Designing a minibinder against an addiction module antidote protein

The target is an addiction module antidote protein from Sphingomonadaceae.

Target sequence: MKTMVETIPFGIADELGDDETLVLYLDEALASGDPAYFAHALGKVAKVRGMTKVAREAGLSRGSLYAALSEDGNPTLATLMEVMKTLGLRLSAAPMKRAA

Starting binder sequence: MSKIEVLRESDDGKTLGIKEIDEDGNEHYKAITRVEYDGDPIISIMEVKEENVFTDKFEEIARILQNDAKALKRVLRKKKQ

All structures and effects on binding described here are computed predictions, and none comes from a laboratory measurement.

What do E47R and K79I do to the starting binder? Its E47, on strand 4, grazes target E71, while K79, on helix 2, forms salt bridges with target E15 and D18 and a hydrogen bond with T21. Predicted binding is weaker, so the start remains the working design. The mutant cannot be placed reliably on the target. Isoleucine cannot pair with acidic residues as lysine does, but either replacement could be responsible.

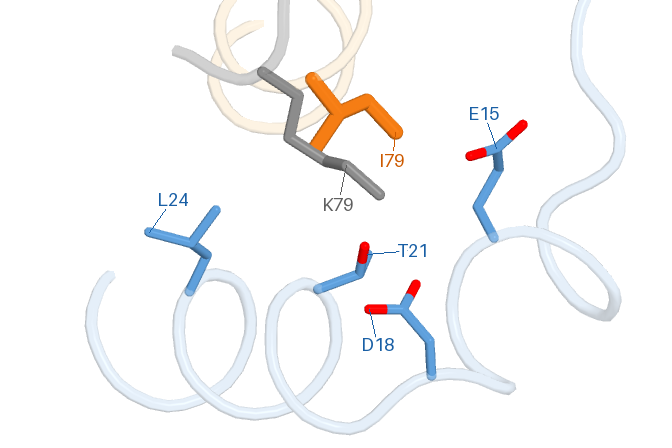
Binder K79I near target E15, D18 and T21, with the old side chain gray, the new one orange and target residues blue. Each close-up shows one of several predicted models, with close polar atoms joined by dashes; the description keeps to bonds found in a majority of the models.

How does N67K fare alone? Binder N67, on helix 2, rests against target Y37 and shares a backbone hydrogen bond with it. Predicted binding is stronger, and this mutant becomes the working design. The lysine still lies against Y37 and adds a salt bridge to target D34. Its reach and positive charge probably explain the gain, even though binder E51 now sits near the like charge of target D72.

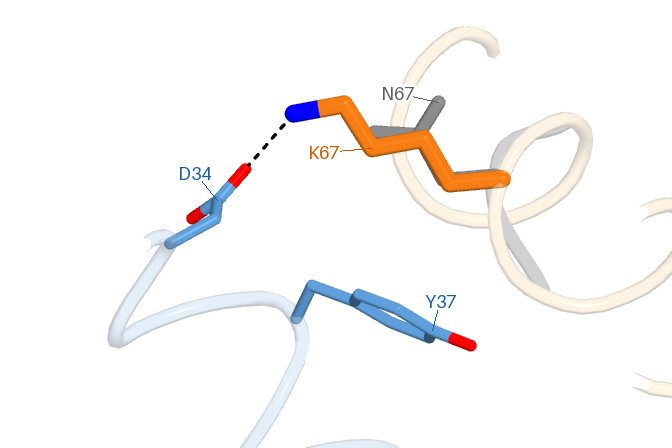
Binder N67K with target D34 and Y37.

What about E20D and K30Y, on binder strands 2 and 3? Neither original residue has a lasting contact with the target. The mutant is predicted to bind more weakly and is set aside. The new residues have no lasting contact either, so the interface does not explain the result.

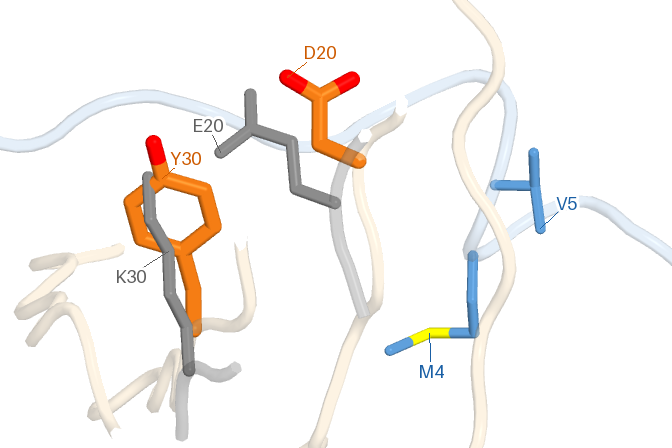
Binder E20D and K30Y with target M4 and V5.

What follows from combining E23W, D68S, L72F and K79R? Binder E23, in a loop, has no regular partner. On helix 2, D68 touches target Y25, Y37 and H40 and pairs with K44, L72 meets target F10 and Y25, and K79 bonds to target D18 and T21. Predicted binding weakens, and none is kept. W23 finds no partner, while F72 reaches target I12, E15 and L16, and R79 adds a salt bridge to target E20. S68 retains only a hydrogen bond to target Y25, so losing the aspartate may outweigh the added contacts.

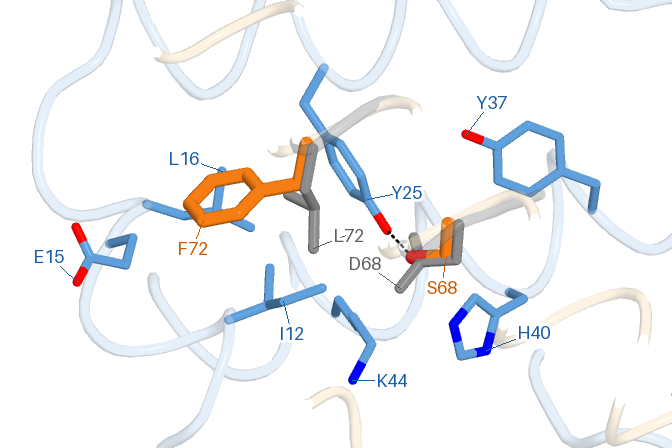
Binder D68S and L72F among target I12, E15, L16, Y25, Y37, H40 and K44.

How does the binder respond to I4A, E20K, A71L and L76A? Its I4, on strand 1, brushes target M4, and its E20 has no stable contact. On helix 2, A71 sits against target E28, and L76 against target F10 and E15. Predicted binding is much weaker, and the working design stands. No dependable bound structure emerges. Crowding at 71 or lost nonpolar contact at 76 is plausible, but the effects cannot be separated.

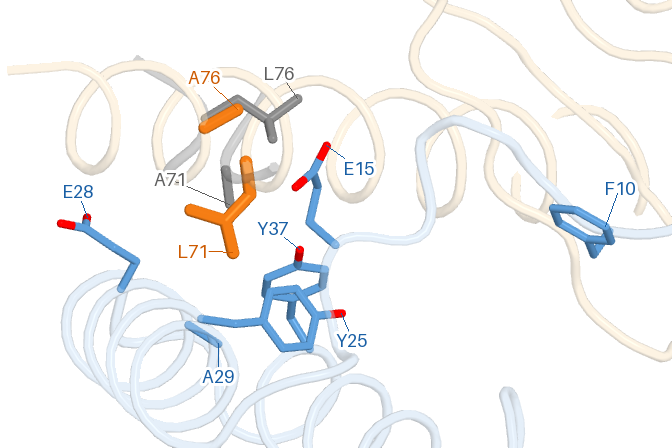
Binder A71L and L76A with target F10, E15, Y25 and E28.

What happens with I4A, I43Y, S44D and K79F? Binder I4 lightly touches target M4. On strand 4, I43 grazes target F10 and S44 hydrogen bonds to target K44, while binder K79 engages target D18 and T21. This mutant has stronger predicted binding, and all four replacements carry forward.

The binder shifts, and its A4 and S2 form backbone hydrogen bonds with target V5 and T7, as neighboring strands do in a sheet. D44 makes a salt bridge with target K44, Y43 brushes target E6 and I8, and F79 lies against target E20, T21 and L24. Binder K78 loses its salt bridge to target E28. Strand pairing and the new charge pair may both help, though no single replacement can be credited.

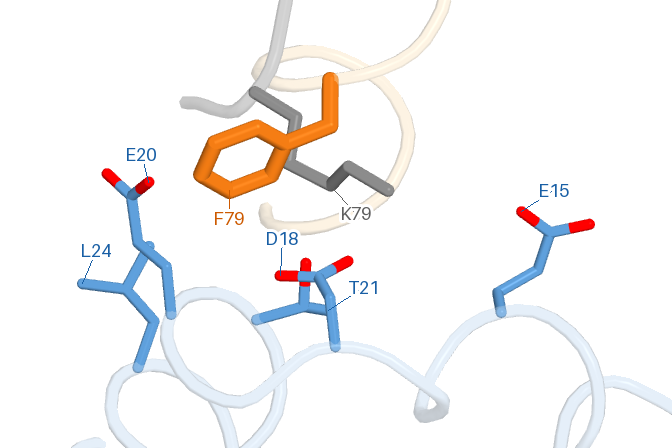
Binder K79F with target E15, D18, E20, T21 and L24.

Where do A4Y, E5R, I64E and L72E lead? On binder strand 1, A4 pairs with target V5 and E5 touches target K2 and M4. On helix 2, I64 nestles against target A36, Y37 and H40, and L72 against target I12 and Y25. Far weaker predicted binding rules the set out. The mutant has no convincing placement, possibly because burying charges at 64 and 72 is costly where nonpolar side chains fitted before.

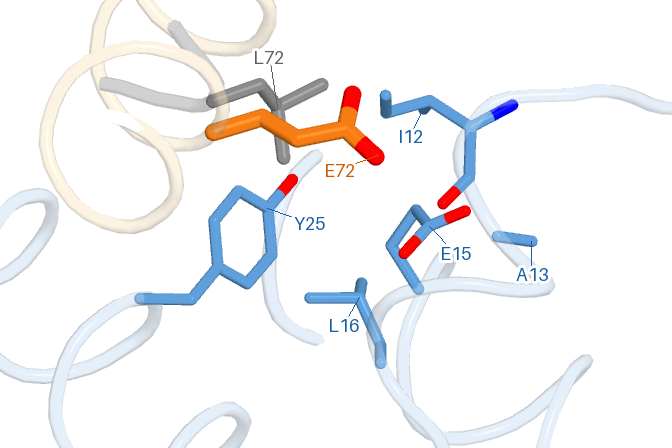
Binder L72E, overlaid on the earlier design's pose, near target I12, E15, L16 and Y25.

What comes of V35Y, I45S, I61P and D68I? Binder V35, in a loop, has no consistent contact, I45 on strand 4 has a backbone hydrogen bond to target K44, and I61 on helix 2 touches target E71. D68 hydrogen bonds to target Y25 and H40 and pairs with K44. Predicted binding is much weaker, and the mutant is dropped. Its bound arrangement is uncertain. Proline may disrupt the helix, and isoleucine cannot supply the aspartate's polar bonds.

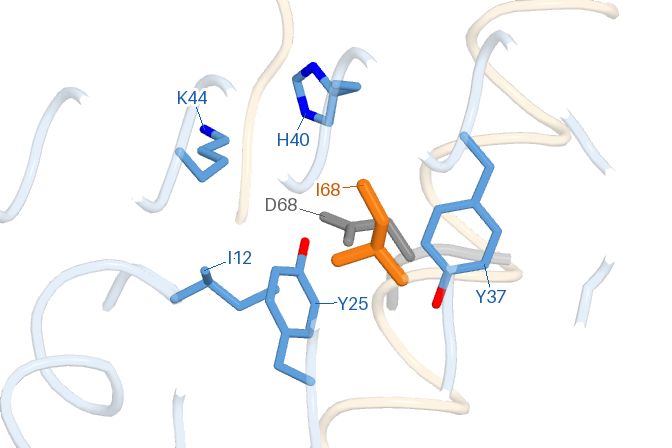
Binder D68I with target Y25, Y37, H40 and K44.

How do K3H and L16Y affect the design? Binder K3, on strand 1, lies against target E6, and L16, on strand 2, just reaches target V5. The pair weakens predicted binding and is not retained. H3 only skims target M4 and V5, Y16 has no lasting partner, and binder K80 loses a salt bridge to target E15. Lysine may suit the acidic E6 better than a mostly neutral histidine, though Y16 could also contribute.

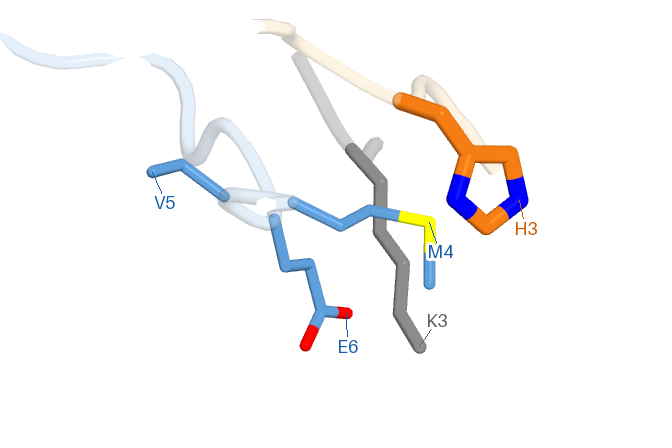
Binder K3H beside target M4, V5 and E6.

What does I64Y do by itself? The binder's isoleucine contacts A36, Y37 and H40 on a target helix. Predicted binding becomes far weaker, so I64 stays. No trustworthy complex is obtained, but this single replacement shows that the position is sensitive. The likely reason is a snug site that cannot accommodate a long, rigid aromatic side chain.

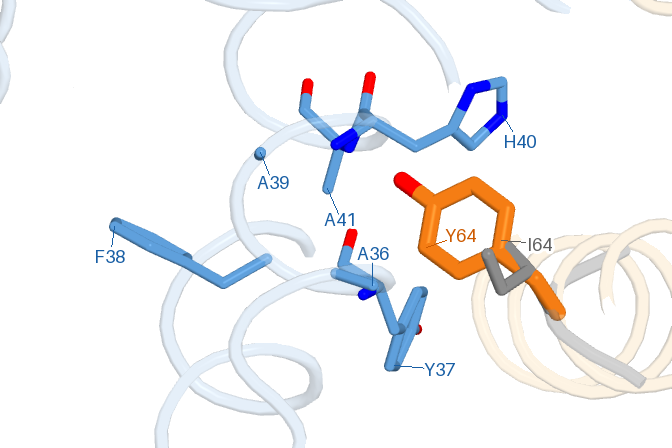
Binder I64Y, overlaid on the earlier design's pose, with target A36, Y37 and H40.

What is the effect of E5D, Y43S, D44S and L76F? Binder E5 touches target K2 and M4, Y43 brushes target E6 and I8, D44 pairs with target K44, and L76 meets target I12 and E15. The prediction is weaker binding, leaving the working design unchanged. D5, S43 and S44 make only glancing contacts, and F76 keeps target E15 but not I12. Binder K3 and K80 also lose contacts. The missing salt bridge at 44 may be one of several costs.

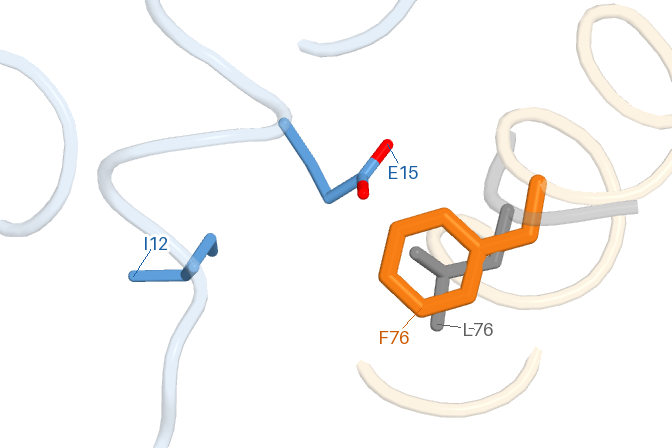
Binder L76F with target I12 and E15.

And if E5D is paired with I64A? Binder E5 rests on target K2 and M4, and I64 on target A36, Y37 and H40. Predicted binding is much weaker, and neither is adopted. The mutant finds no well-defined position on the target. Alanine may leave the site at 64 underfilled, which would fit a need for medium size there, although E5D clouds that inference.

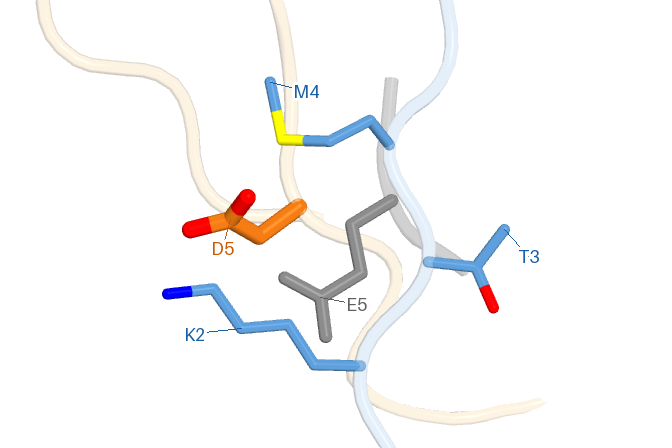
Binder E5D with target K2, T3 and M4.

How do D44S and K67Q work together? Binder D44 forms a salt bridge with target K44, and K67 forms one with target D34 while leaning on Y37. The mutant shows far weaker predicted binding and is discarded. S44 scarcely reaches target K44, and Q67 keeps target Y37 but offers D34 only a hydrogen bond. Binder D68 also loses its bond to target H40, and K3 its contact with target E6. Removing two charge pairs at once probably accounts for the drop.

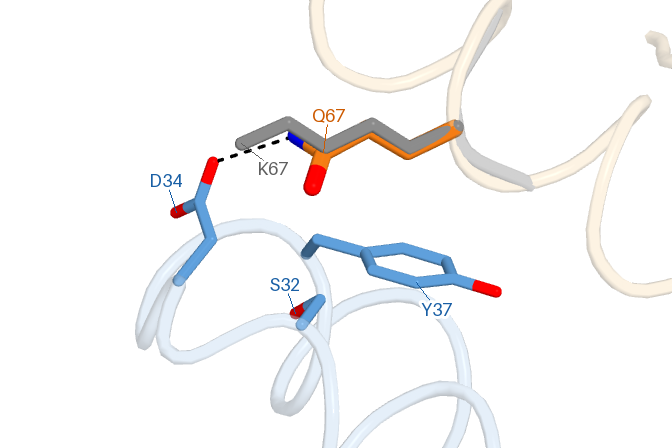
Binder K67Q with target S32, D34 and Y37.

What does M46E change? Binder M46, on strand 4, lies against target H40 and E71. Predicted binding is much weaker, so methionine remains. The glutamate keeps H40 and even gains a salt bridge to target K44, and some new packing appears elsewhere. However, binder K57 loses its hold on target E71, and I64 slips off target A36. A negative charge near E71 may unsettle this region by more than the new bridge repays.

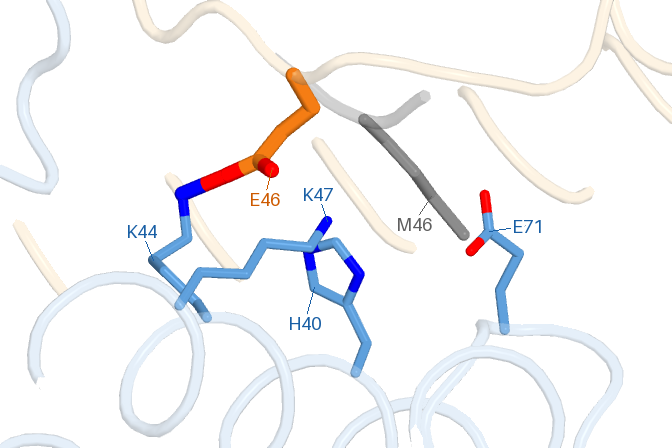
Binder M46E among target H40, K44, K47 and E71.

What about S2T, E20K, K49R and R63E? Binder S2 pairs with the backbone of target T7, which binder E20 grazes. K49, in a loop, bonds to target E71 and D72, and R63, on helix 2, pairs with target D34. Much weaker binding is predicted, and the set is rejected. T2, K20 and R49 largely preserve the earlier contacts, but E63 has no stable partner, and binder V75 leaves target Y25. Repulsion between E63 and target D34 is the likeliest cause, though it is not tested alone.

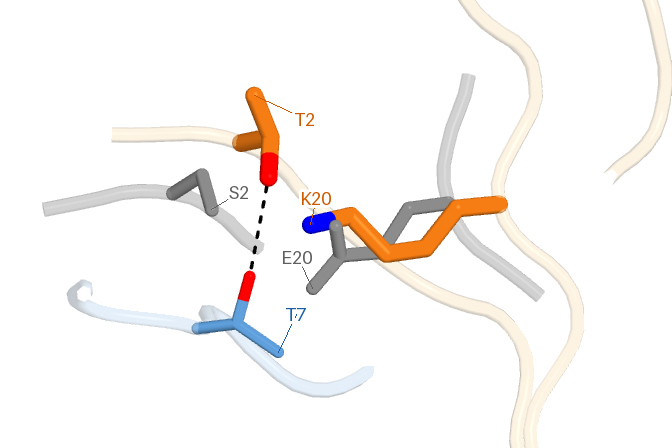
Binder S2T and E20K with target T7.

How does a mutant with I61R and D68V fare? Binder I61 touches target E71, while D68 sits among target Y25, Y37, H40 and K44. Its predicted binding is far weaker, and the working design is retained. No reliable complex is available to inspect. Valine cannot form the aspartate's hydrogen bonds or salt bridge, and every mutant lacking D68 does worse, which suggests it matters, although each carries other replacements.

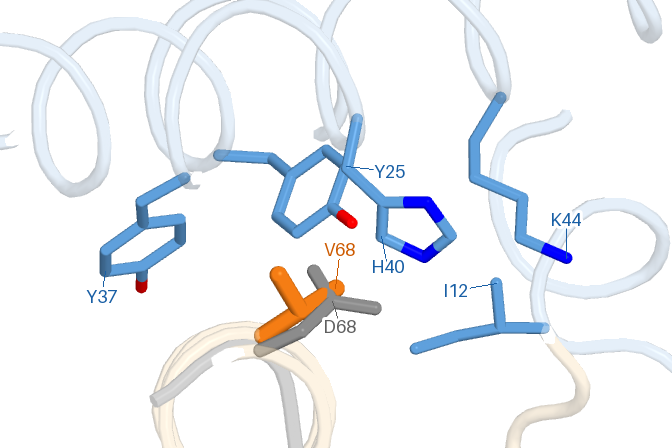
Binder D68V with target Y25, Y37, H40 and K44.

What results from I45E and F79K? Binder I45 has a backbone hydrogen bond to target K44, and F79 rests on target E20, T21 and L24. Predicted binding is stronger, and both enter the working design. E45 keeps the backbone bond, and the restored K79 pairs with target D18, while binder K80 loses its bridge to target E15. The gain may reflect the D18 pairing, a negative charge near target K44, or both. F79 evidently need not have helped the earlier group it arrived with.

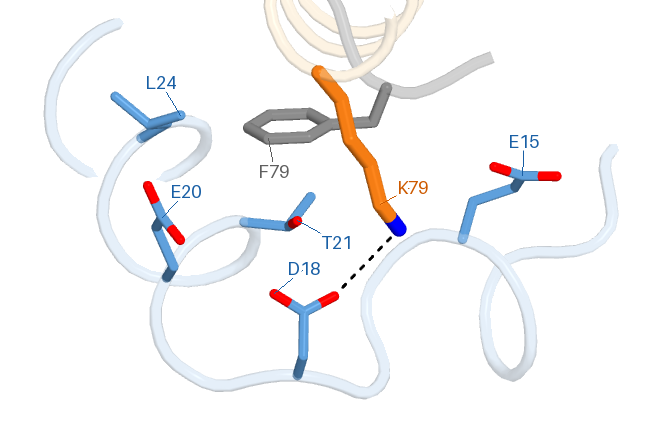
Binder F79K with target E15, D18, E20, T21 and L24.

Which design is best overall? It is the one carrying I4A, I43Y, S44D, I45E and N67K, with a confidently modelled interface and much stronger predicted binding than the start.

Final binder sequence: MSKAEVLRESDDGKTLGIKEIDEDGNEHYKAITRVEYDGDPIYDEMEVKEENVFTDKFEEIARILQKDAKALKRVLRKKKQ

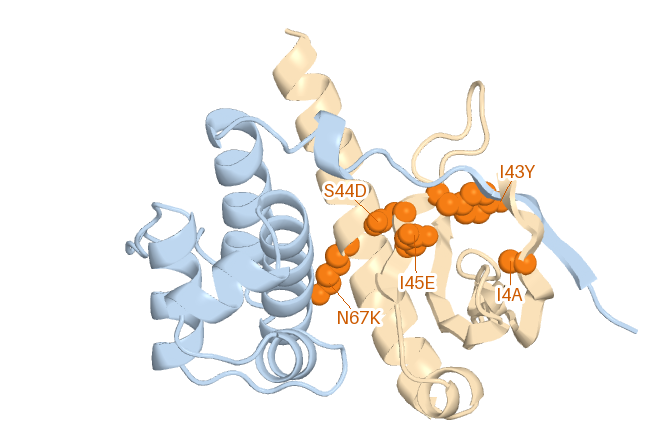
The whole final complex, with the target pale blue, the binder pale orange and side chains that differ from the start as orange spheres.

What does this target want from a binder? The predictions favor a helix with a medium nonpolar side chain at 64 against target A36, Y37 and H40, and an aspartate at 68 bonding to target Y25, H40 and K44. They favor positive residues at 63 and 67 beside target D34, with the clearest evidence for K67. Further along, the best design has leucines at 72 and 76 by target F10, and a lysine at 79 for target D18.

Outside that helix, the favored binder pairs backbones with the target, using A4 and V6 against target V5 and T3, and Y43 against target I8 and F10. It puts acidic residues at 44 and 45 near target K44, keeps methionine at 46, and meets target E71 and D72 with K49, N52 and K57. The predictions argue most directly against tyrosine at 64 and glutamate at 46. Less certainly, because the replacements come in groups, they disfavor shrinking or charging 64, replacing D68, removing the charges at 44 and 67, or reversing the charge at 63.